# Tuning a minibinder against a carboxypeptidase regulatory-like domain

The starting design is a 94-residue minibinder that lays its third strand and first helix against a carboxypeptidase regulatory-like domain-containing protein from Bacteroidota. All structures and binding changes here are computed by a prediction model, not measured in the lab.

Target sequence: MVTATGVVLDDQTKKPLDSVLIDNLANPGFEEKTKADGAFSLVEVGRANGKCPEFNLKFSKEGYETDTIFVENSAPLTVYLKKKK

Starting design: EIRFKLRINGKVYDIAITADEKYRQAHVVILTDDEVDKDDYMEINRIAKEIQDAYQEKGLKFMNELRKFIEEAGGKPLTPEEMRELIRKALEAN

This is the structural model for those sequences.
Amino acid sequence: MVTATGVVLDDQTKKPLDSVLIDNLANPGFEEKTKADGAFSLVEVGRANGKCPEFNLKFSKEGYETDTIFVENSAPLTVYLKKKK
Amino acid sequence: EIRFKLRINGKVYDIAITADEKYRQAHVVILTDDEVDKDDYMEINRIAKEIQDAYQEKGLKFMNELRKFIEEAGGKPLTPEEMRELIRKALEAN
């Protein structure tokens, strides 16, 4: 899998969260932030005979609990972040 | 499938793109098993991200226009800036 896509939502309101920082812990250095509609995309460039790149995604935003998700397939993700108490 | 060559700092990379229509995901592959310079990889990754974002937004129309412009370039290696220009042209073709 060479592309991870999805949307990040507030767990209580179900509304999109913009500016959520996304970092792939499996390959650091390729950071992304969600758009106004909560959407994100991360790409890794593959190799002809290599394994598919892994996505172990850390989602963080000020005021929200950080979450880490290992991506199992190419289907778009729906990620719910919880506000800090 | 789209194939093109990128020239980065004198090195030429063969790149293939395949498009997943179900989820609008562009799968970008460097056609080599060799080690790739990290800075070159990051440059190729940025281009791949631009293609993915455009594909997500415009769908197959963007990919078809991009293929057309790459074919018009005649198979010569493209610099990253030249490739970004083709991406911009394909976006504007809508």
């Amino acid at each position: 899998m060479v592309t991870a896509t999805g949307v990040v939502l507030d767990d209580q309101t179900k509304k999109p969260l913009d500016s959520v920082l996304i970092d792939n812990l499996a390959n650091p250095g390729f950071e992304e932030k969600t758009k106004a509609d909560g959407a994100f995309s991360l790409v890794e460039v593959g190799r002809a005979n290599g394994k598919c790149p892994e996505f172990n995604l850390k989602f963080s935003k000020e005021g929200y609990e950080t979450d880490t998700i290992f991506v199992e397939n190419s289907a778009p993700l729906t990620v719910y972040l919880k506000k800090k108490k | 499938e789209i194939r093109f060559k990128l020239r980065i700092n004198g090195k030429v990379y063969d790149i293939a793109i395949t498009a997943d229509e179900k989820y609008r995901q562009a799968h970008v592959v460097i056609l080599t098993d060799d080690e790739v310079d990290k800075d070159d990889y990051m440059e190729i990754n940025r281009i791949a991200k631009e293609i993915q974002d455009a594909y997500q937004e415009k769908g197959l129309k963007f990919m078809n226009e991009l293929r057309k412009f790459i074919e018009e370039a005649g198979g010569k290696p493209l610099t990253p800036e030249e490739m970004r220009e083709l991406i911009r042209k394909a976006l504007e073709a809508n």

Along the strand, binder A26, V28 and I30 make backbone hydrogen bonds to target T3, G46 and A48. The helix covers target F30, V43 and V45 and offers polar partners to target E32, S41 and E44. Each mutant is made from the working design, the best so far, and compared with it.

## D33A and K49E

Binder D33 hydrogen-bonds to target N49, while binder K49 forms a salt bridge with target E32 and a hydrogen bond to target S41. What happens with alanine at 33 and glutamate at 49?

Prediction: The mutant is inferior by the score, and it cannot be placed reliably on the target. Glutamate may repel target E32, but the two mutations are not separated.

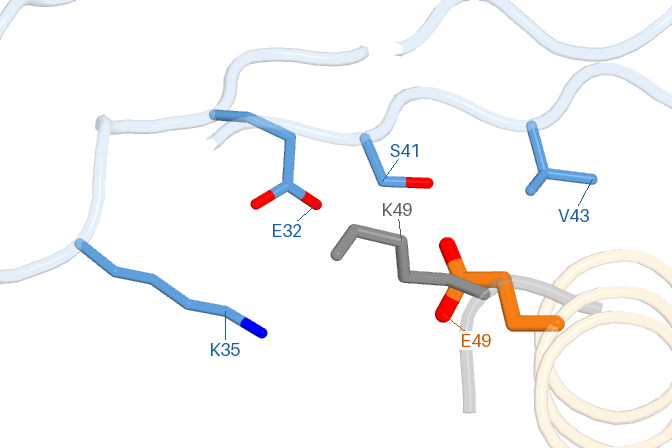
Binder K49E near target E32, K35 and S41, with the old side chain gray, the new one orange and target residues blue. In every panel, a dashed line is a polar contact in that particular model; the text goes by what most predictions agree on, which may be fewer bonds.

## A26S and N45R

Binder A26 bonds to target T3 through its backbone. In the helix, N45 rests on target F30 and bonds to the backbone of target V43. How do serine and arginine fare in their places?

Prediction: The pair is predicted to be helpful and enters the working design. Binder S26 keeps the backbone bond, while R45 lies along target F30, V43, E44 and V45 and forms a salt bridge with E44. That charge pairing is a plausible reason, though neither mutation is tested alone.

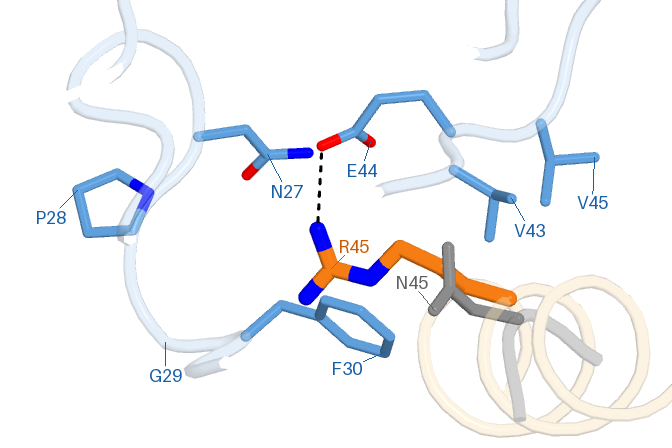
Binder N45R beside target F30, V43, E44 and V45.

## Q52R

Binder Q52, farther along the helix, sits against target T3 and V43. What does arginine do here?

Prediction: The predicted effect is strongly negative. Arginine bonds to target S41 but leaves target T3, and binder Q25 loses its hydrogen bonds to target T5 and S74. The longer side chain probably disturbs this end of the interface.

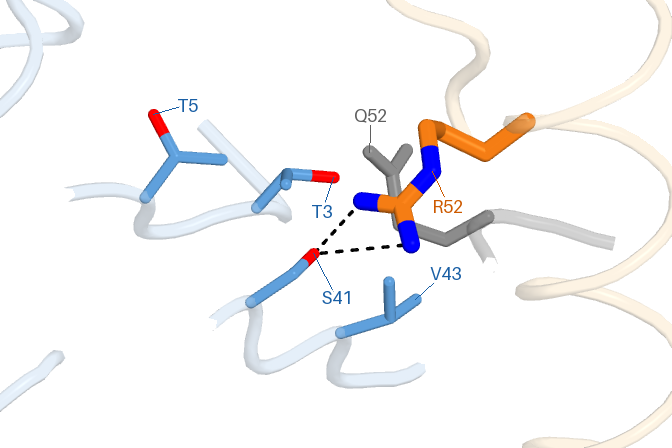
Binder Q52R with target T3, T5, S41 and V43.

## K49Y

Binder K49 now touches target F30 as well as bonding to target E32 and S41. How does tyrosine compare?

Prediction: It is predicted to destabilize the complex. Tyrosine contacts target F30, E32, L42 and V43, but the salt bridge and the bonds to S41 disappear. Broader packing apparently does not repay those polar losses.

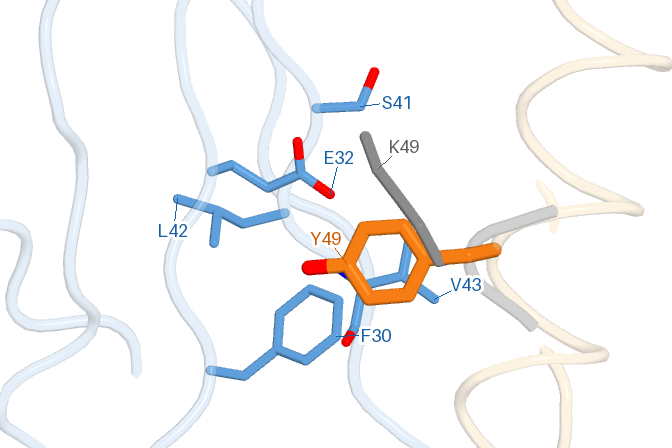
Binder K49Y among target F30, E32, S41, L42 and V43.

## I44S

Binder I44 makes a hydrophobic contact from the helix to target V45. What follows if it becomes a small, polar serine?

Prediction: This mutant is superior by the score and becomes the working design. Serine only grazes target V45, and binder R45 also stops packing there. The contacts do not explain the gain.

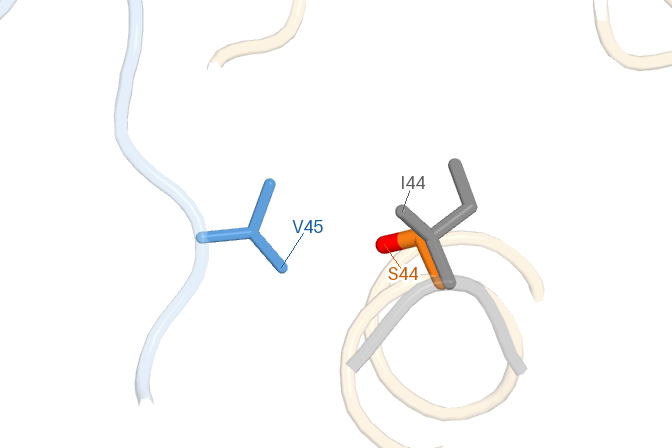
Binder I44S next to target V45.

## Y23N and Q52R

Binder Y23, in a loop, covers target S74, A75 and P76, and binder Q52 meets target T3 and V43. What if they become asparagine and arginine?

Prediction: The combination is predicted to be very harmful. Asparagine finds no lasting contact, and binder Q25 loses its bonds to target T5 and S74. Arginine gains a salt bridge with target E32, seemingly too little to compensate.

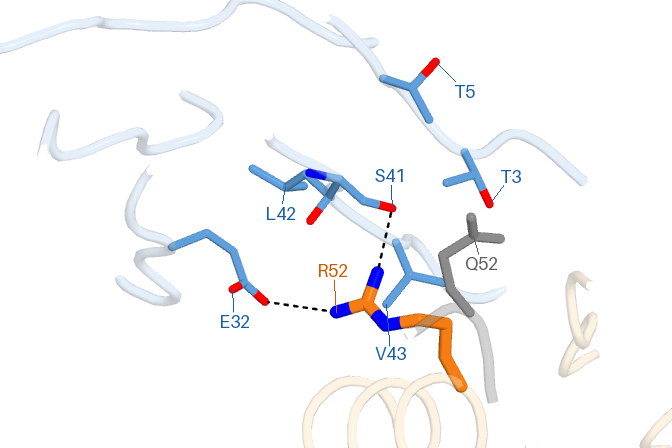
Binder Q52R with target T3, E32, S41 and V43.

## Y23G and D33T

Binder Y23 lies on target S74 to P76, while binder D33 bonds to target R47 and N49. How do glycine at 23 and threonine at 33 perform?

Prediction: By the score, they are far inferior. Glycine makes no steady contact, threonine only brushes the old partners, and binder Q25 again loses its hydrogen bonds. Both ends of the strand may loosen, with each mutation's share unknown.

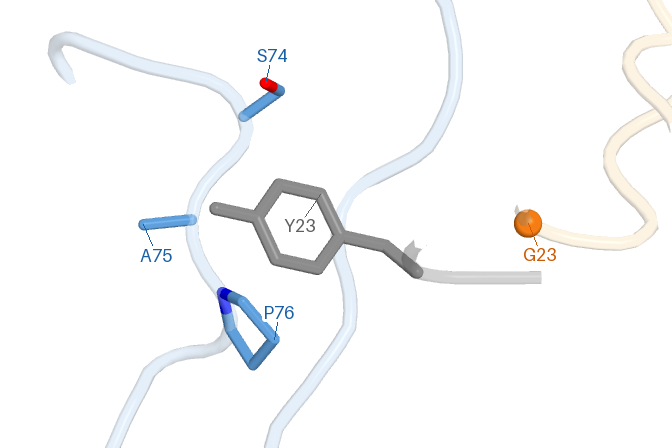
Binder Y23G beside target S74, A75 and P76.

## E1G

Binder E1 begins the chain and has no lasting contact with the target. Does glycine change anything?

Prediction: The predicted effect is positive, and the working design takes on E1G. Glycine makes no steady contact either. Binder K49 gains packing against target E32, but the contacts give no clear link to the mutation.

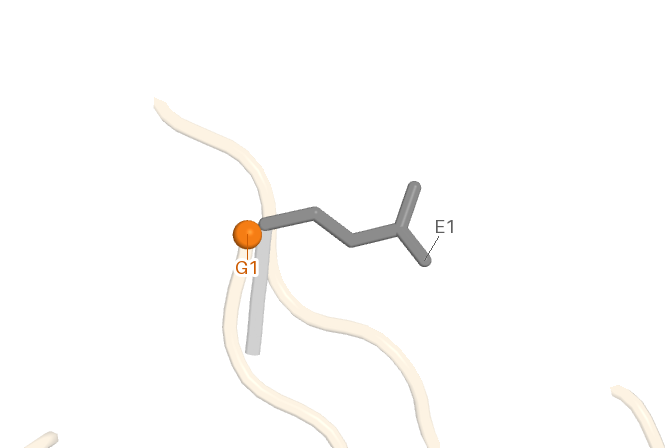
Binder E1G, with no target residue close enough to draw.

## V29D

Binder V29, in the strand, lies against target G46, R47 and A48. What comes of placing aspartate near that arginine?

Prediction: The mutation is predicted to be harmful. Aspartate touches only target G46 and forms no salt bridge, while binder T32 and D33 lose their backbone bonds to target R47. Valine may help hold that arginine in position.

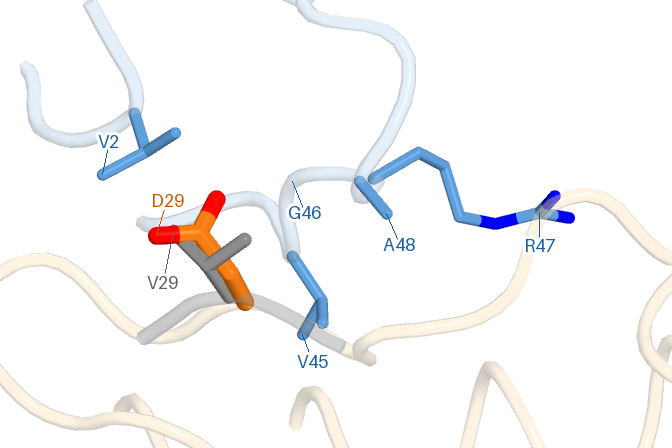
Binder V29D near target G46, R47 and A48.

## H27N

Binder H27, also in the strand, leans on target V2. What is the effect of asparagine?

Prediction: It is predicted to destabilize the complex greatly. No dependable bound arrangement emerges, so new contacts cannot be read. The histidine ring may supply packing that a smaller amide cannot.

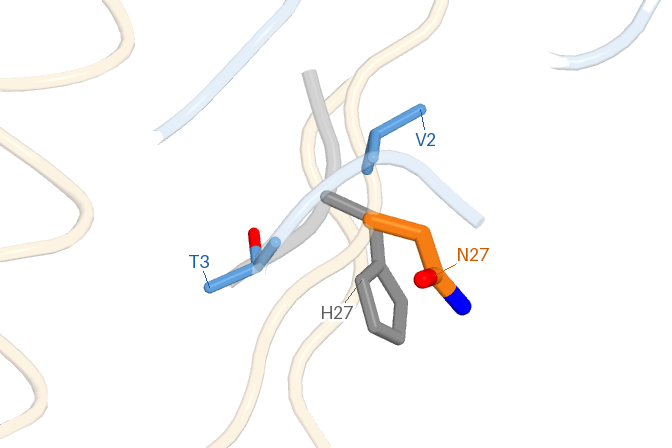
Binder H27N, laid onto the earlier design's pose, near target V2 and T3.

## R45S

Binder R45 contacts target F30 and V43, pairs with target E44 and bonds to the backbone of target N27. How does serine do instead?

Prediction: The mutant is far inferior by the score. Serine retains only the contact with target F30, presumably lacking the reach and charge for the rest.

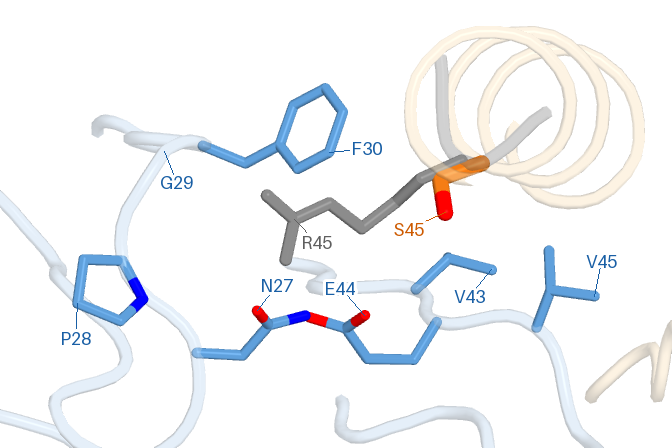
Binder R45S with target N27, F30, V43 and E44.

## A48Y

Binder A48, in the helix, only skims target V43 and V45. What happens when it grows into tyrosine?

Prediction: A large negative effect is predicted. The ring packs against target V45, but the binder loses the D33 bond to target N49, the V36 contact with target R47 and the R45 bond to target N27. The bulk probably shifts the binder.

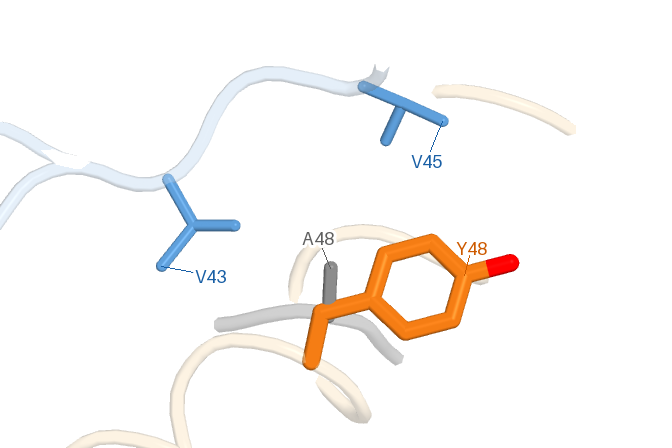
Binder A48Y beside target V43 and V45.

## K49S

Binder K49 engages target F30, E32 and S41. What results from serine, which is short but can still hydrogen-bond?

Prediction: It is predicted to be very harmful. Serine scarcely reaches target E32 and V43, and the salt bridge and this position's bonds to target S41 are gone. Length and charge both seem to matter.

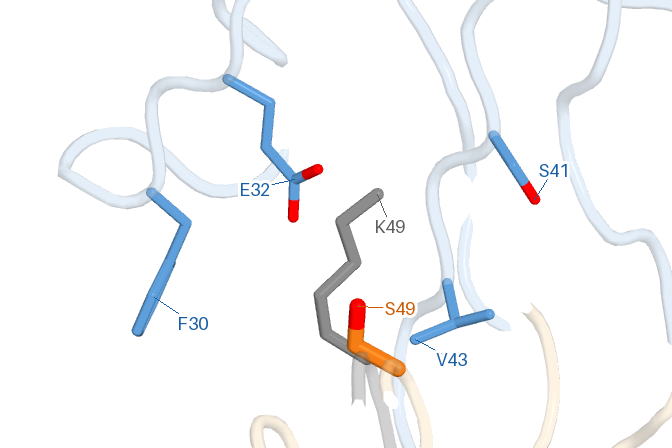
Binder K49S with target F30, E32, S41 and V43.

## R45Y

Binder R45 spans target N27, F30, V43 and E44. How does an aromatic ring suit that patch?

Prediction: Tyrosine is inferior by the score. It keeps the packing on target F30 and V43 but loses the polar links to N27 and E44. That remaining packing may be why it costs less than serine.

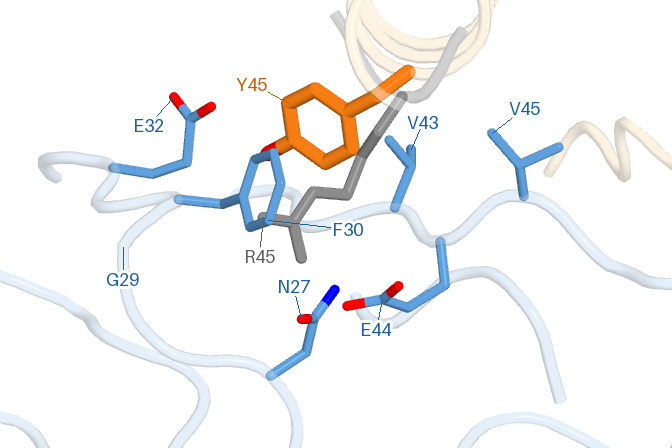
Binder R45Y near target N27, F30, V43 and E44.

## Y23N and Q52H

Binder Y23 rests on target S74 to P76, and binder Q52 on target T3 and V43. What if asparagine at 23 comes with histidine at 52?

Prediction: Together they are predicted to destabilize the complex severely. Histidine keeps both of glutamine's partners, but asparagine loses the target loop and binder Q25 loses its hydrogen bonds. The missing tyrosine may contribute, though histidine cannot be cleared.

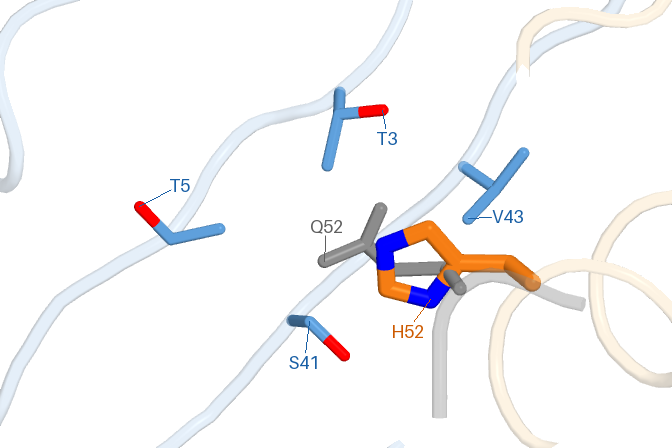
Binder Q52H with target T3, T5, S41 and V43.

## R46M

Binder R46, in the helix, touches target F30. What does uncharged methionine do there?

Prediction: The swap is predicted to be harmless but no improvement, so the working design keeps arginine. Methionine has no lasting target contact, suggesting that this position contributes little.

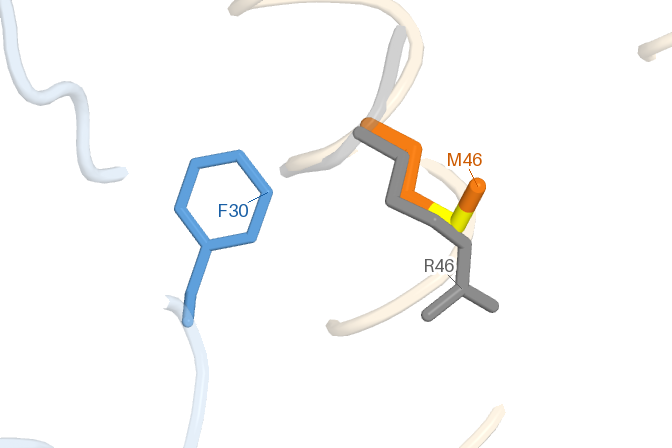
Binder R46M near target F30.

## K49H

Binder K49 lies on target F30 and bonds to target E32 and S41. How does histidine fare?

Prediction: The predicted effect is strongly negative, and the binder's placement becomes uncertain. Shorter and mostly neutral, histidine probably cannot reproduce lysine's salt bridge.

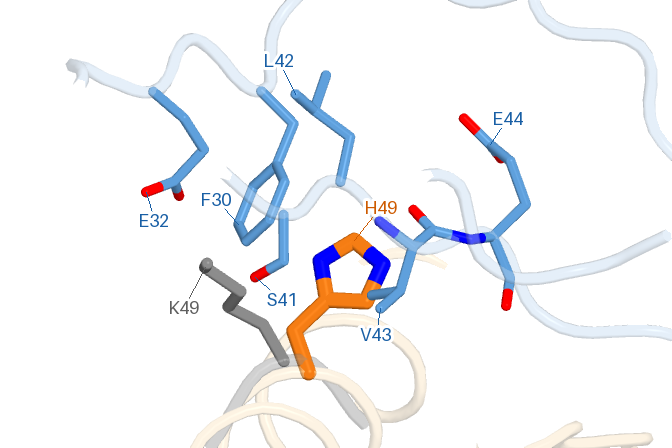
Binder K49H, laid onto the earlier design's pose, near target F30, E32 and S41.

## Q52T

Binder Q52 reaches both target T3 and V43. What about the shorter, branched threonine?

Prediction: This mutant is far inferior by the score. Threonine holds target V43 but misses T3, and binder Q25 loses its hold on target T5. Glutamine's length and shape appear to suit this gap.

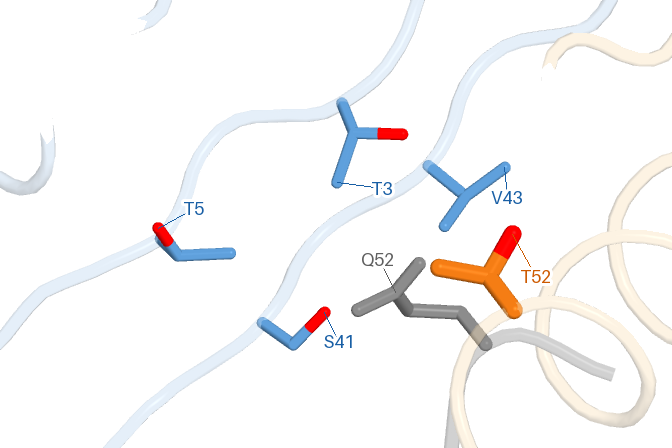
Binder Q52T with target T3, T5, S41 and V43.

## The final design

The best design carries E1G, A26S, I44S and N45R. It is far superior to the start by the score, and its interface is predicted with confidence.

Final sequence: GIRFKLRINGKVYDIAITADEKYRQSHVVILTDDEVDKDDYMESRRIAKEIQDAYQEKGLKFMNELRKFIEEAGGKPLTPEEMRELIRKALEAN

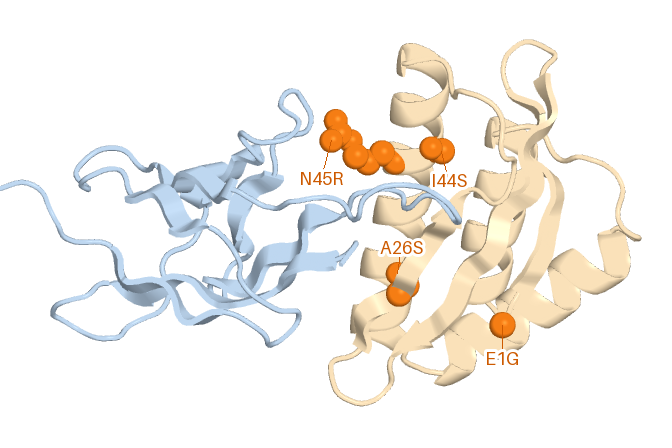
The final complex, with the target pale blue, the binder pale orange and side chains that differ from the start as orange spheres.

## What this target wants from a binder

The predictions favor a strand whose backbone bonds to target T3, G46 and A48, with histidine at 27 against target V2 and valine at 29 against target R47. At one end, they favor keeping binder Y23 on target S74 to P76 and binder Q25 bonded to target T5 and S74. At the other, binder D33 bonds to target R47 and N49. None of these three binder residues is tested alone.

On the helix, they favor long, positive side chains that both pack and pair: arginine at 45 for target E44 and lysine at 49 for target E32, each also touching target F30. Glutamine is preferred at binder position 52, serine over isoleucine at 44, and alanine over tyrosine at 48. Position 46 tolerates methionine, and glycine at 1 helps for reasons the contacts leave open.

The predictions disfavor short or aromatic replacements at 45 and 49, aspartate at 29, asparagine at 27, and arginine or threonine at 52. Several of these gain a contact while costing others, so each mutation is best judged across the whole modelled interface.